The target is glutamate racemase from an Oscillospiraceae bacterium.

Target sequence: MADSRAIGVFDSGLGGLTVAREIIKRLPNENIVYFGDTGRVPYGSRSRDTIKKYAAEDERFLLKHNVKLIVAACGTVSSVAGDAAKDLPVPYFEMVTHAAAAAVKATKNGRIGVIGTAATVESGSHKREILRLKPDAEVTACSCSLFVPLVEVGWYAADDIVVKETVKRYLKPIIEADCDTLILGCTHYPVLTGAVSSVLGNGVTLINPGVAVAGAVSDFLALNALNTENGAAGNHEFYVTDKPYKFKSLAAVLLGEDINEDKVKQVELDSL

Starting nanobody, numbered sequentially: EVQLVESGGGLVQAGGSLRLSCVASGITISGNSLAWYRQPPGNERDWVATIRNDFTFEADSVKGRFTVSRDNAKNTLYLQMNSLEPEDTATYYCWDRNSRIWGQGTLVTVSS

Here is the predicted structure of the unmutated complex.
């Protein structure tokens, strides 16, 4: 049995396009509906109750588009409000579970680092899931508050000394703890992979949660016979809650390809 | 046989300087991640400094006073220790992350 309904992806802003990119790469024939709540970003500075309220609204928007599953791409939502116990009528994937599983599989010395927003780090969600899977693991988590701003202003070239020095300063705890695996716990952070690799060297495996989630979605669709019947590239629609033209160049960087403006639609905040 | 051999430890007055050396044999250290650790008497081994690629990292307690470097031609890792304090008294070990080999350690004693 096949299912041509779209995969729903939501994020607090545009950063979730890095997750959508990985899903598109893995599942090029699947239809995608992306929702970025750009009018209310950032989520990382909001209370837990506010984040849960926003996530519920984002999920409801995707359900109205008749999606066959939902991916919560936002690291903050996944960490603070990511429990699947919200009784959603479709399968739900969040970033923490799949990133933790990938990191546990990758580590050889049991020392796993996590970088993310302050809210993500303070939640302890990656640490709890890692220790559930591997009780003897040692987890080091640190927040990297300048990484999102760097990406958003276009400062992410792997050979940029300012970018590399900033990365060096934030990743000192990862070096001190001798982590051999590092979870990139924010949707923007994969854009900085080159600089992060340059600073950490070859002995640290980087976990891109978008890659991990795309794999999990692919396996789920195959196991349940829910792959699309499409024999051609899927249709991708993008919805945002702020004016779409403000974000075009950043969105292209995050998605890894140009976005046709006709495929980007604004949603009014009061309609959520 | 892969070995790391530290040298340069000794007794020094507070405010003094020492340079530790760690000579590698059986491996080439260029491109490796290398570190200095120290074990104060009666305490656990603490991280001191790391060099990876073109980057160095120092523990806060030694930043500005200690400098890690390497000489690839001599296959040697260095720790330059300046403005030494009695709290720096420890056995200092070098460690090659790539081979997971520790040196035997060299004792540094800083007297007041």
């Amino acid at each position: 049995m096949a299912d041509s309904r779209a995969i729903g992806v939501f994020d607090s802003g545009l950063g979730g396009l890095t997750v959508a990119r990985e899903i598109i790469k893995r599942l090029p024939n699947e239809n995608i509906v992306y929702f970025g709540d750009t009018g209310r970003v950032p989520y990382g500075s909001r209370s837990r109750d506010t984040i849960k309220k926003y996530a519920a609204e984002d999920e409801r928007f995707l359900l109205k588009h008749n999606v066959k599953l939902i991916v919560a791409a936002c690291g903050t939502v996944s960490s603070v409000a990511g429990d699947a116990a919200k009784d959603l009528p479709v399968p739900y994937f969040e970033m923490v579970t799949h990133a933790a599983a990938a990191a546990v599989k990758a580590t050889k010395n049991g020392r796993i680092g996590v970088i993310g927003t302050a809210a993500t780090v303070e939640s302890g969600s990656h640490k709890r899931e890692i220790l559930r899977l591997k009780p003897d693991a040692e987890v080091t988590a640190c927040s990297c508050s300048l990484f999102v701003p760097l990406v958003e202003v276009g400062w992410y070239a792997a050979d940029d000394i300012v970018v590399k020095e900033t990365v060096k300063r934030y990743l000192k705890p990862i070096i001190e703890a001798d982590c051999d695996t590092l979870i990139l716990g924010c949707t923007h952070y994969p854009v900085l992979t080159g600089a992060v690799s340059s600073v950490l060297g070859n002995g640290v495996t980087l976990i891109n949660p978008g890659v991990a989630v795309a794999g999990a979605v692919s396996d789920f669709l195959a196991l349940n016979a829910l792959n699309t019947e499409n024999g051609a590239a899927g249709n991708h629609e993008f919805y945002v809650t702020d004016k779409p033209y403000k974000f075009k160049s950043l969105a292209a960087v995050l998605l890894g390809e140009d976005i046709n403006e006709d495929k980007v639609k604004q949603v009014e905040l009061d309609s959520l | 046989e892969v070995q790391l051999v530290e040298s340069g430890g000794g007794l020094v007055q507070a405010g003094g300087s020492l340079r530790l050396s760690c000579v590698a044999s059986g491996i080439t250290i260029s491109g490796n991640s290398l570190a200095w650790y120290r074990q104060p008497p009666g305490n656990e081994r603490d991280w001191v400094a790391t060099i990876r690629n073109d980057f160095t990292f120092e523990a806060d307690s030694v930043k500005g006073r200690f400098t890690v470097s390497r000489d690839n031609a001599k296959n040697t890792l260095y720790l330059q220790m300046n403005s030494l304090e009695p709290e720096d008294t420890a056995t200092y070990y070098c460690w090659d992350r790539n081979s997971r080999i520790w040196g035997q350690g060299t004792l540094v004693t800083v007297s007041s």

Every structure and outcome here comes from computer prediction, and none is measured.

## Design 1: T56S+F57A

In the binder's CDR2, T56 makes a backbone hydrogen bond to target K168, and F57 lies against target K168, K172, I175 and V199. How does T56S+F57A affect the thermodynamic favourability of binding?

Prediction: It falls sharply, and no reliable pose emerges. Losing the ring probably matters, though the two substitutions are not separated.

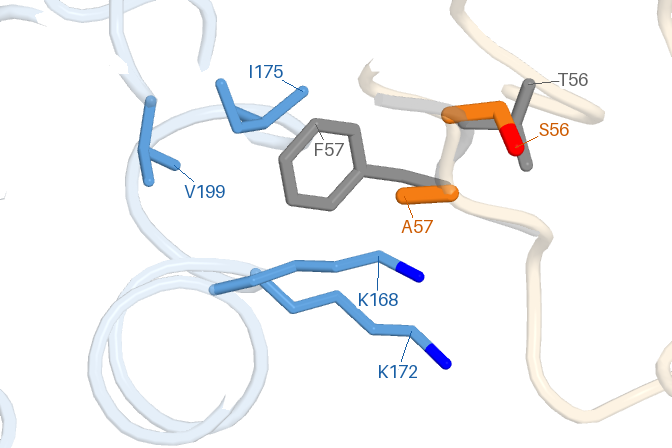
T56S+F57A on the earlier pose, with old side chains gray, new ones orange, and target K168, K172, I175 and V199 blue. Throughout, dashed lines are the polar contacts of just the one model drawn; the description keeps to bonds found in a majority of the models.

## Design 2: R97Y

Binder R97, in CDR3, forms a salt bridge with target D178 and hydrogen bonds to the target backbone at C179 and G203. Judge R97Y: does binding drop?

Prediction: Yes, it drops. Y97 merely rests against D178, and binder W95 loses touch with that residue. In this pose, tyrosine apparently cannot replace arginine's polar bonds.

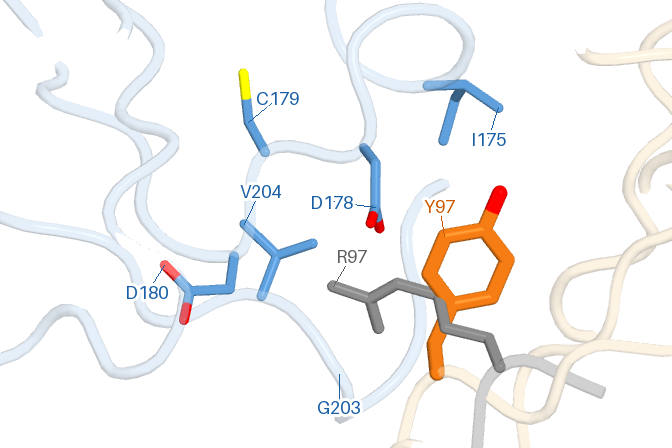
R97Y near target D178, C179 and G203.

## Design 3: N53D+F55V

In CDR2, binder N53 hydrogen bonds to the backbone of target S198, while F55 covers target K164, K168, S198 and V199. Does N53D+F55V favour binding or disfavour it?

Prediction: Disfavours it strongly, leaving no dependable pose. Aspartate cannot donate asparagine's hydrogen bond and valine covers less surface; either could contribute.

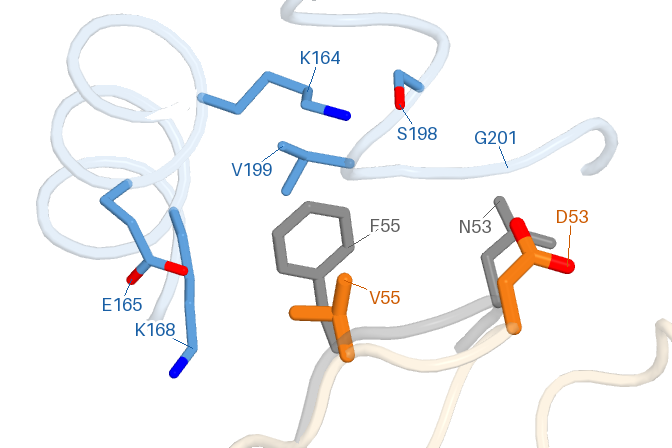
N53D+F55V on the earlier pose, beside target K164, K168, S198 and V199.

## Design 4: F57W+R97Y

The starting nanobody remains the incumbent, with F57 against target K168, K172, I175 and V199, and R97 paired with target D178. What does F57W+R97Y do to the favourability of binding?

Prediction: It goes up, making this the incumbent. W57 keeps those contacts and adds a hydrogen bond to the K168 backbone. The pose shifts: Y97 meets target E176, binder N98 reaches target R111 and D178, and N53 releases target S198. Since R97Y alone fares worse, tryptophan appears to drive the gain.

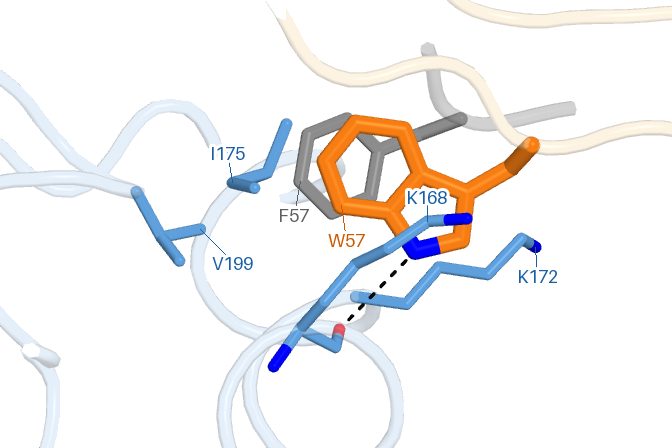
F57W among target K168, K172, I175 and V199.

## Design 5: Y97A

The incumbent's Y97 sits against E176 on a target helix. Does binding drop with Y97A?

Prediction: Yes, steeply. A97 has no stable contact, the pose moves, and binder N98 loses target R111 and D178. The tyrosine probably helps hold CDR3 in place.

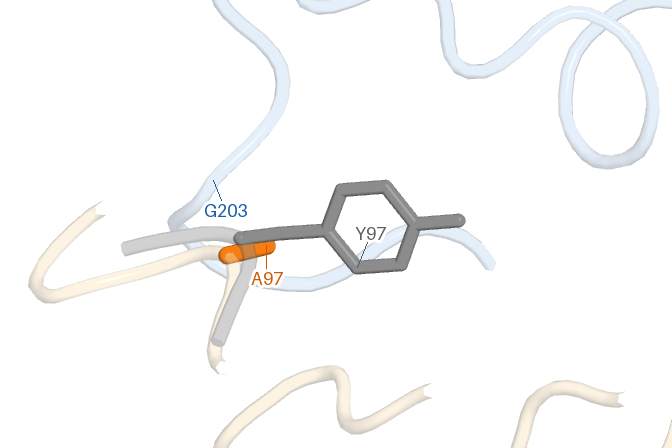
Y97A near target G203, with the old binder laid onto the new pose.

## Design 6: N98S

Binder N98, in CDR3, touches and hydrogen bonds to target D178, while its backbone bonds to target R111. Is N98S favourable or unfavourable for binding?

Prediction: Favourable, and it becomes the incumbent. S98 retains only the backbone bond, and binder R100 stops pressing against R111. Separating two positive charges might help, but the contacts offer no clear explanation.

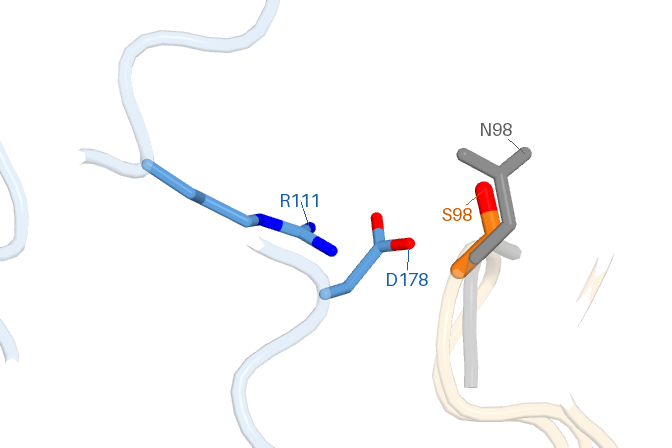
N98S beside target R111 and D178.

## Design 7: N53K

Binder N53 now only grazes target V199, L200 and G201. How does the favourability of binding respond to N53K?

Prediction: It goes far down. K53 settles against G201, and binder S98 gains a hydrogen bond to target D178. These added contacts do not account for the loss.

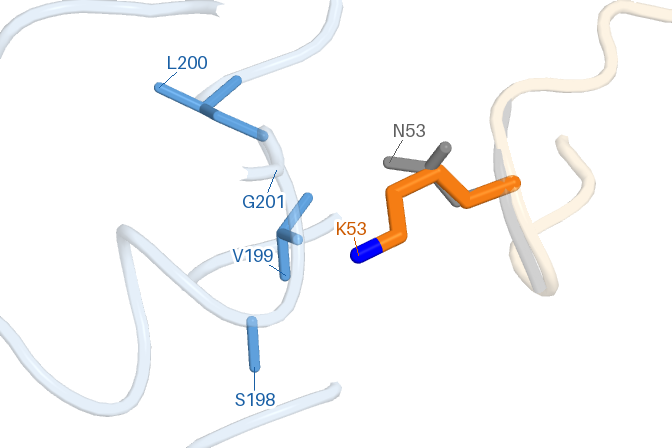
N53K beside target S198, V199, L200 and G201.

## Design 8: S98R

Binder S98 holds target R111 through its backbone. Judge S98R: does binding weaken?

Prediction: No, it holds about steady, and the incumbent keeps S98. R98 preserves the backbone bond and adds a salt bridge to target D178, while Y97 hydrogen bonds to target E176. The new bridge may barely repay the cost of shedding water and fixing a flexible side chain.

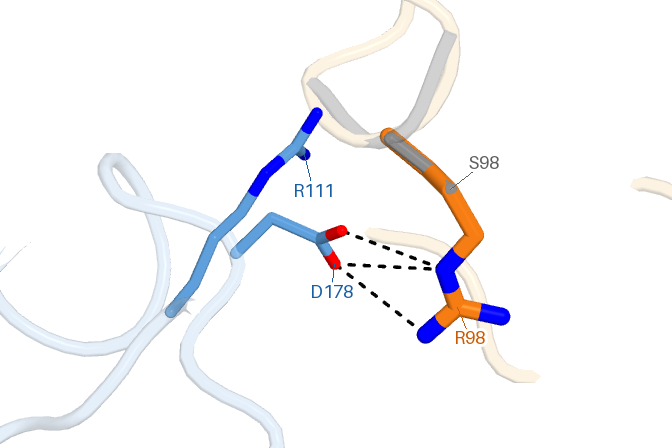
S98R with target R111 and D178.

## Design 9: F55P+S98T

Binder F55 lies on target K168, S198 and V199, and S98 bonds to target R111. Does F55P+S98T help binding or hinder it?

Prediction: Hinders it greatly. P55 loses S198, although T98 keeps R111 and adds a hydrogen bond to target D178. Proline may strain CDR2, but neither substitution is tested alone.

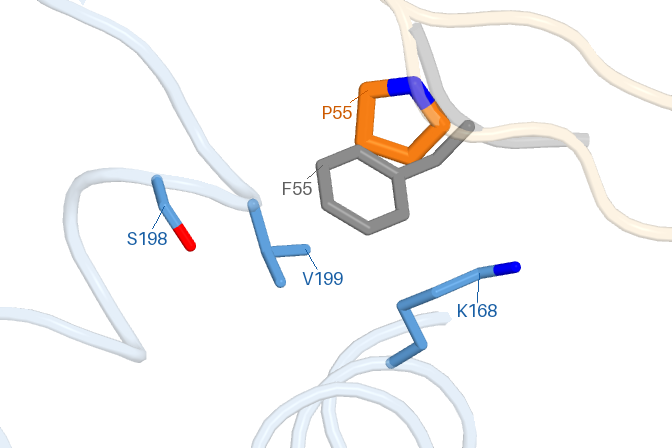
F55P beside target K168, S198 and V199.

## Design 10: W57F

Binder W57 spans target K168, K172, I175 and V199 and hydrogen bonds to the K168 backbone. How does W57F affect the favourability of binding?

Prediction: It falls a long way. F57 loses the hydrogen bond and V199, and as the pose shifts, CDR3 contacts with target E176 and R111 break. Tryptophan's larger ring and its NH donor seem to anchor the whole arrangement.

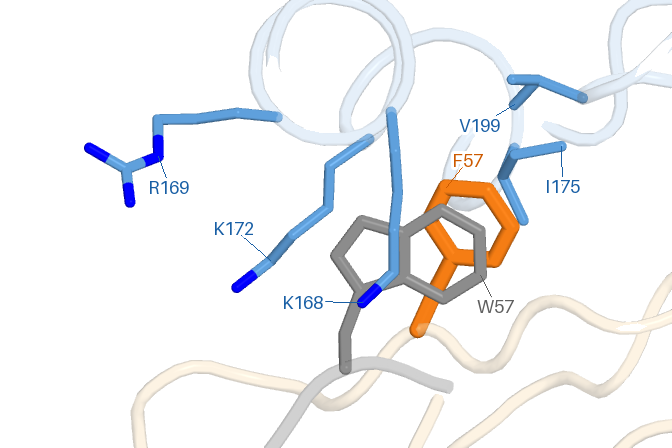
W57F among target K168, R169, K172, I175 and V199.

## Design 11: F55Y+W57Y

Binder F55 and W57 both touch target K168 and V199. Judge F55Y+W57Y: does binding drop?

Prediction: Yes, severely, with no trustworthy pose. Both positions remain aromatic, so a ring alone seems insufficient, though the blame cannot be divided here.

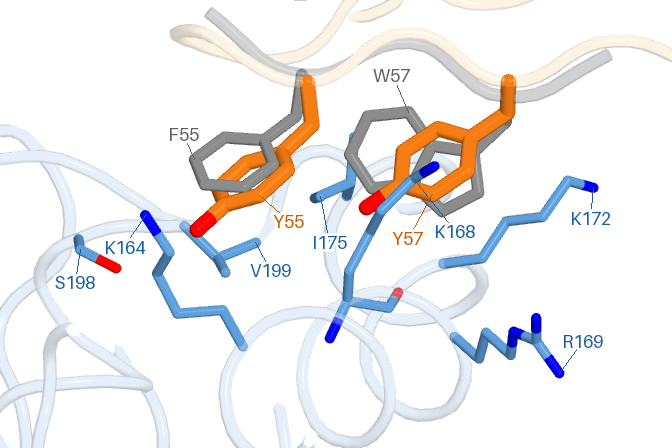
F55Y+W57Y on the earlier pose, near target K168, K172, I175, S198 and V199.

## Design 12: F55M+Y97V

Binder F55 contacts target K168, S198 and V199; Y97 rests on target E176 and makes a backbone bond to target R111. Does F55M+Y97V favour binding or disfavour it?

Prediction: Disfavours it. M55 trades S198 for target K164, while V97 touches E176 and target D178 but loses R111. A loosened CDR3 would fit the Y97A result, although methionine may contribute.

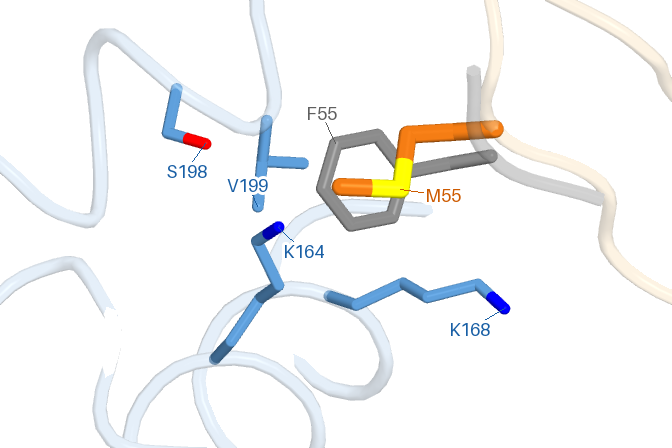
F55M with target K164, K168, S198 and V199.

## Design 13: N53I

Binder N53 brushes target V199 through G201, where a helix gives way to a loop. What happens to the favourability of binding with N53I?

Prediction: It goes down. I53 only skims the same stretch and target S198. With lysine also faring poorly, asparagine may be supporting the shape of CDR2.

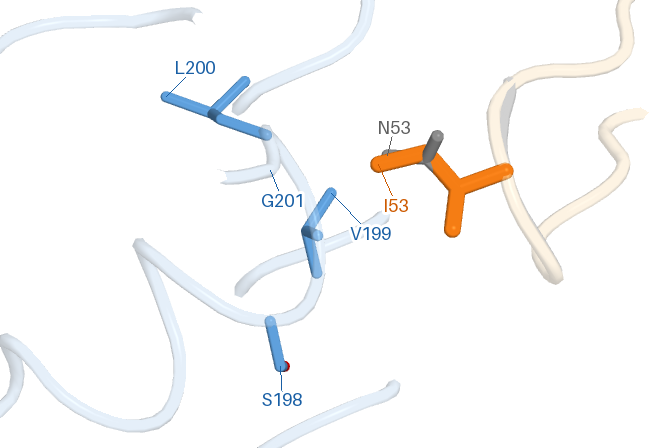
N53I near target S198, V199, L200 and G201.

## Design 14: R52F+R100W

Binder R52, in CDR2, lies against target I175 and L200 and hydrogen bonds to the L200 backbone. R100, in CDR3, forms a salt bridge with target E138 near the like-charged target R111. Does binding drop with R52F+R100W?

Prediction: Yes, heavily, and no credible pose remains. These rings lack arginine's charge and multiple hydrogen-bond donors; either loss could be responsible.

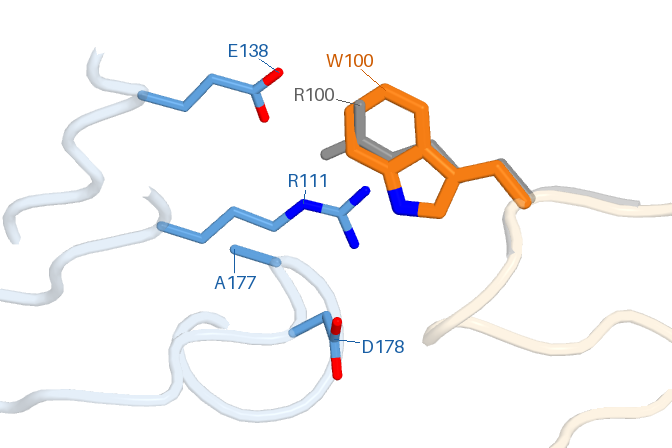
R100W on the earlier pose, near target R111, E138, A177 and D178.

## Design 15: W57Y

Binder W57 bridges two target helices, touching K168, K172 and I175 on one and V199 on the other. Does W57Y alone favour binding?

Prediction: It strongly disfavours it. The nanobody adopts a different pose, with Y57 against target I24 and K25 and hydrogen bonded to target E257. Tyrosine's hydroxyl is presumably misplaced to stand in for tryptophan's NH.

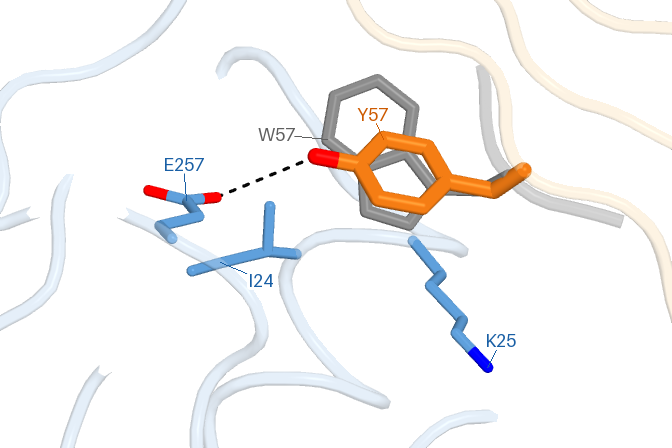
W57Y near target I24, K25 and E257, with the old binder laid onto the new pose.

## Design 16: W57D+R100E

Binder W57 lies between target K168 and K172, and R100 pairs with target E138 close to target R111. How does W57D+R100E change the favourability of binding?

Prediction: It plunges, with no convincing pose. Acids might seem to suit these basic neighbours, but D57 gives up the nonpolar surface and E100 could repel E138. Their separate effects are unknown.

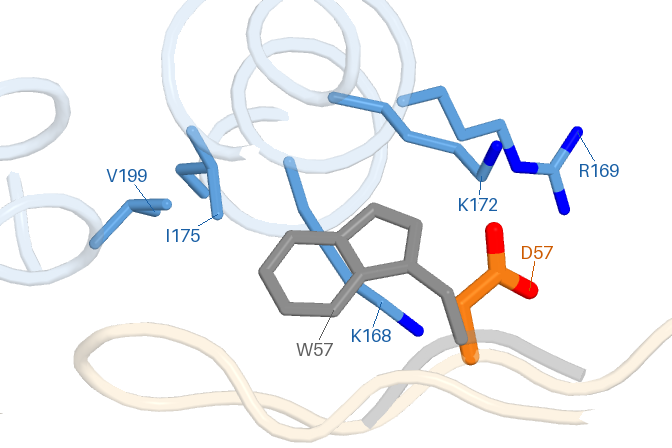
W57D on the earlier pose, among target K168, R169, K172, I175 and V199.

## Design 17: T50D+F55V

Binder T50, in CDR2, scarcely reaches target E176, and F55 covers target K168, S198 and V199. Judge T50D+F55V: does binding drop?

Prediction: No, it climbs, giving a new incumbent. D50 forms a salt bridge with target K172 and touches target I175 and E176, despite sharing E176's charge. V55 keeps K168 and V199, binder S33 gains I175, and S98 bonds to target D178. The salt bridge is a plausible cause, but neither substitution is isolated.

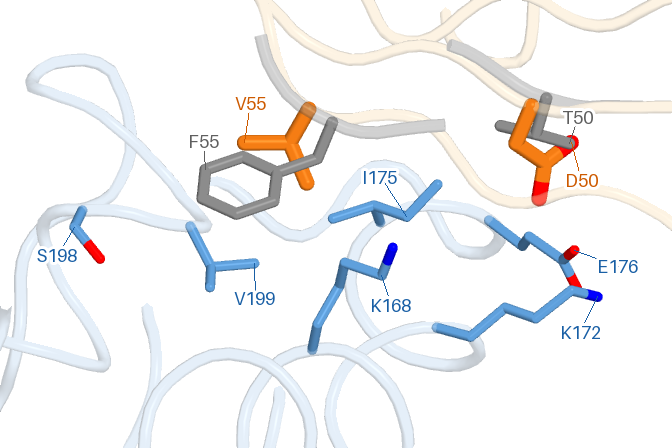
T50D+F55V with target K168, K172, I175, E176, S198 and V199.

## What this target wants

The best design overall carries T50D+F55V+F57W+R97Y+N98S. It is predicted to bind far better than the start, with a confidently modelled interface.

Final sequence: EVQLVESGGGLVQAGGSLRLSCVASGITISGNSLAWYRQPPGNERDWVADIRNDVTWEADSVKGRFTVSRDNAKNTLYLQMNSLEPEDTATYYCWDYSSRIWGQGTLVTVSS

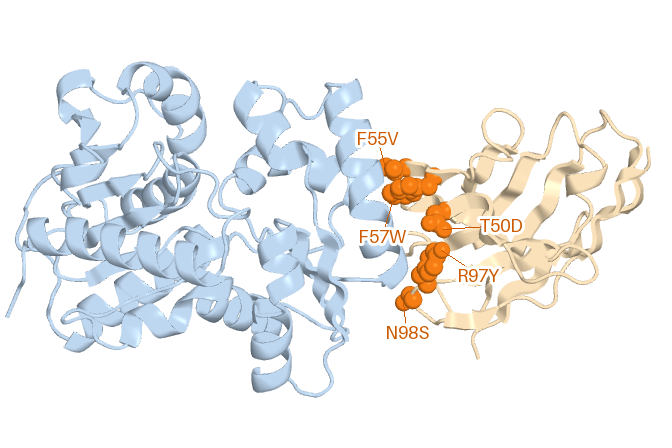
The final complex, with the target pale blue, the binder pale orange and the substituted side chains as orange spheres.

The predictions favour an interface centred on CDR2, above all tryptophan at binder position 57, covering target K168, K172, I175 and V199 while bonding to the K168 backbone. Around it, they favour aspartate at 50 facing target K172 together with valine at 55, and asparagine retained at 53. R52 stays bonded to the target's L200 backbone, though its importance is never tested alone.

In CDR3, they favour tyrosine at 97 against target E176, provided W57 is present. Position 98 bonds to target R111 through its backbone and accepts serine or arginine about equally. R100 keeps its salt bridge to target E138, likewise without a separate test.

The predictions discourage smaller rings at 57, alanine at 97, lysine or isoleucine at 53, and replacing R52 and R100 together with aromatics. They also caution against counting on extra contacts, since a new salt bridge can leave predicted binding unchanged.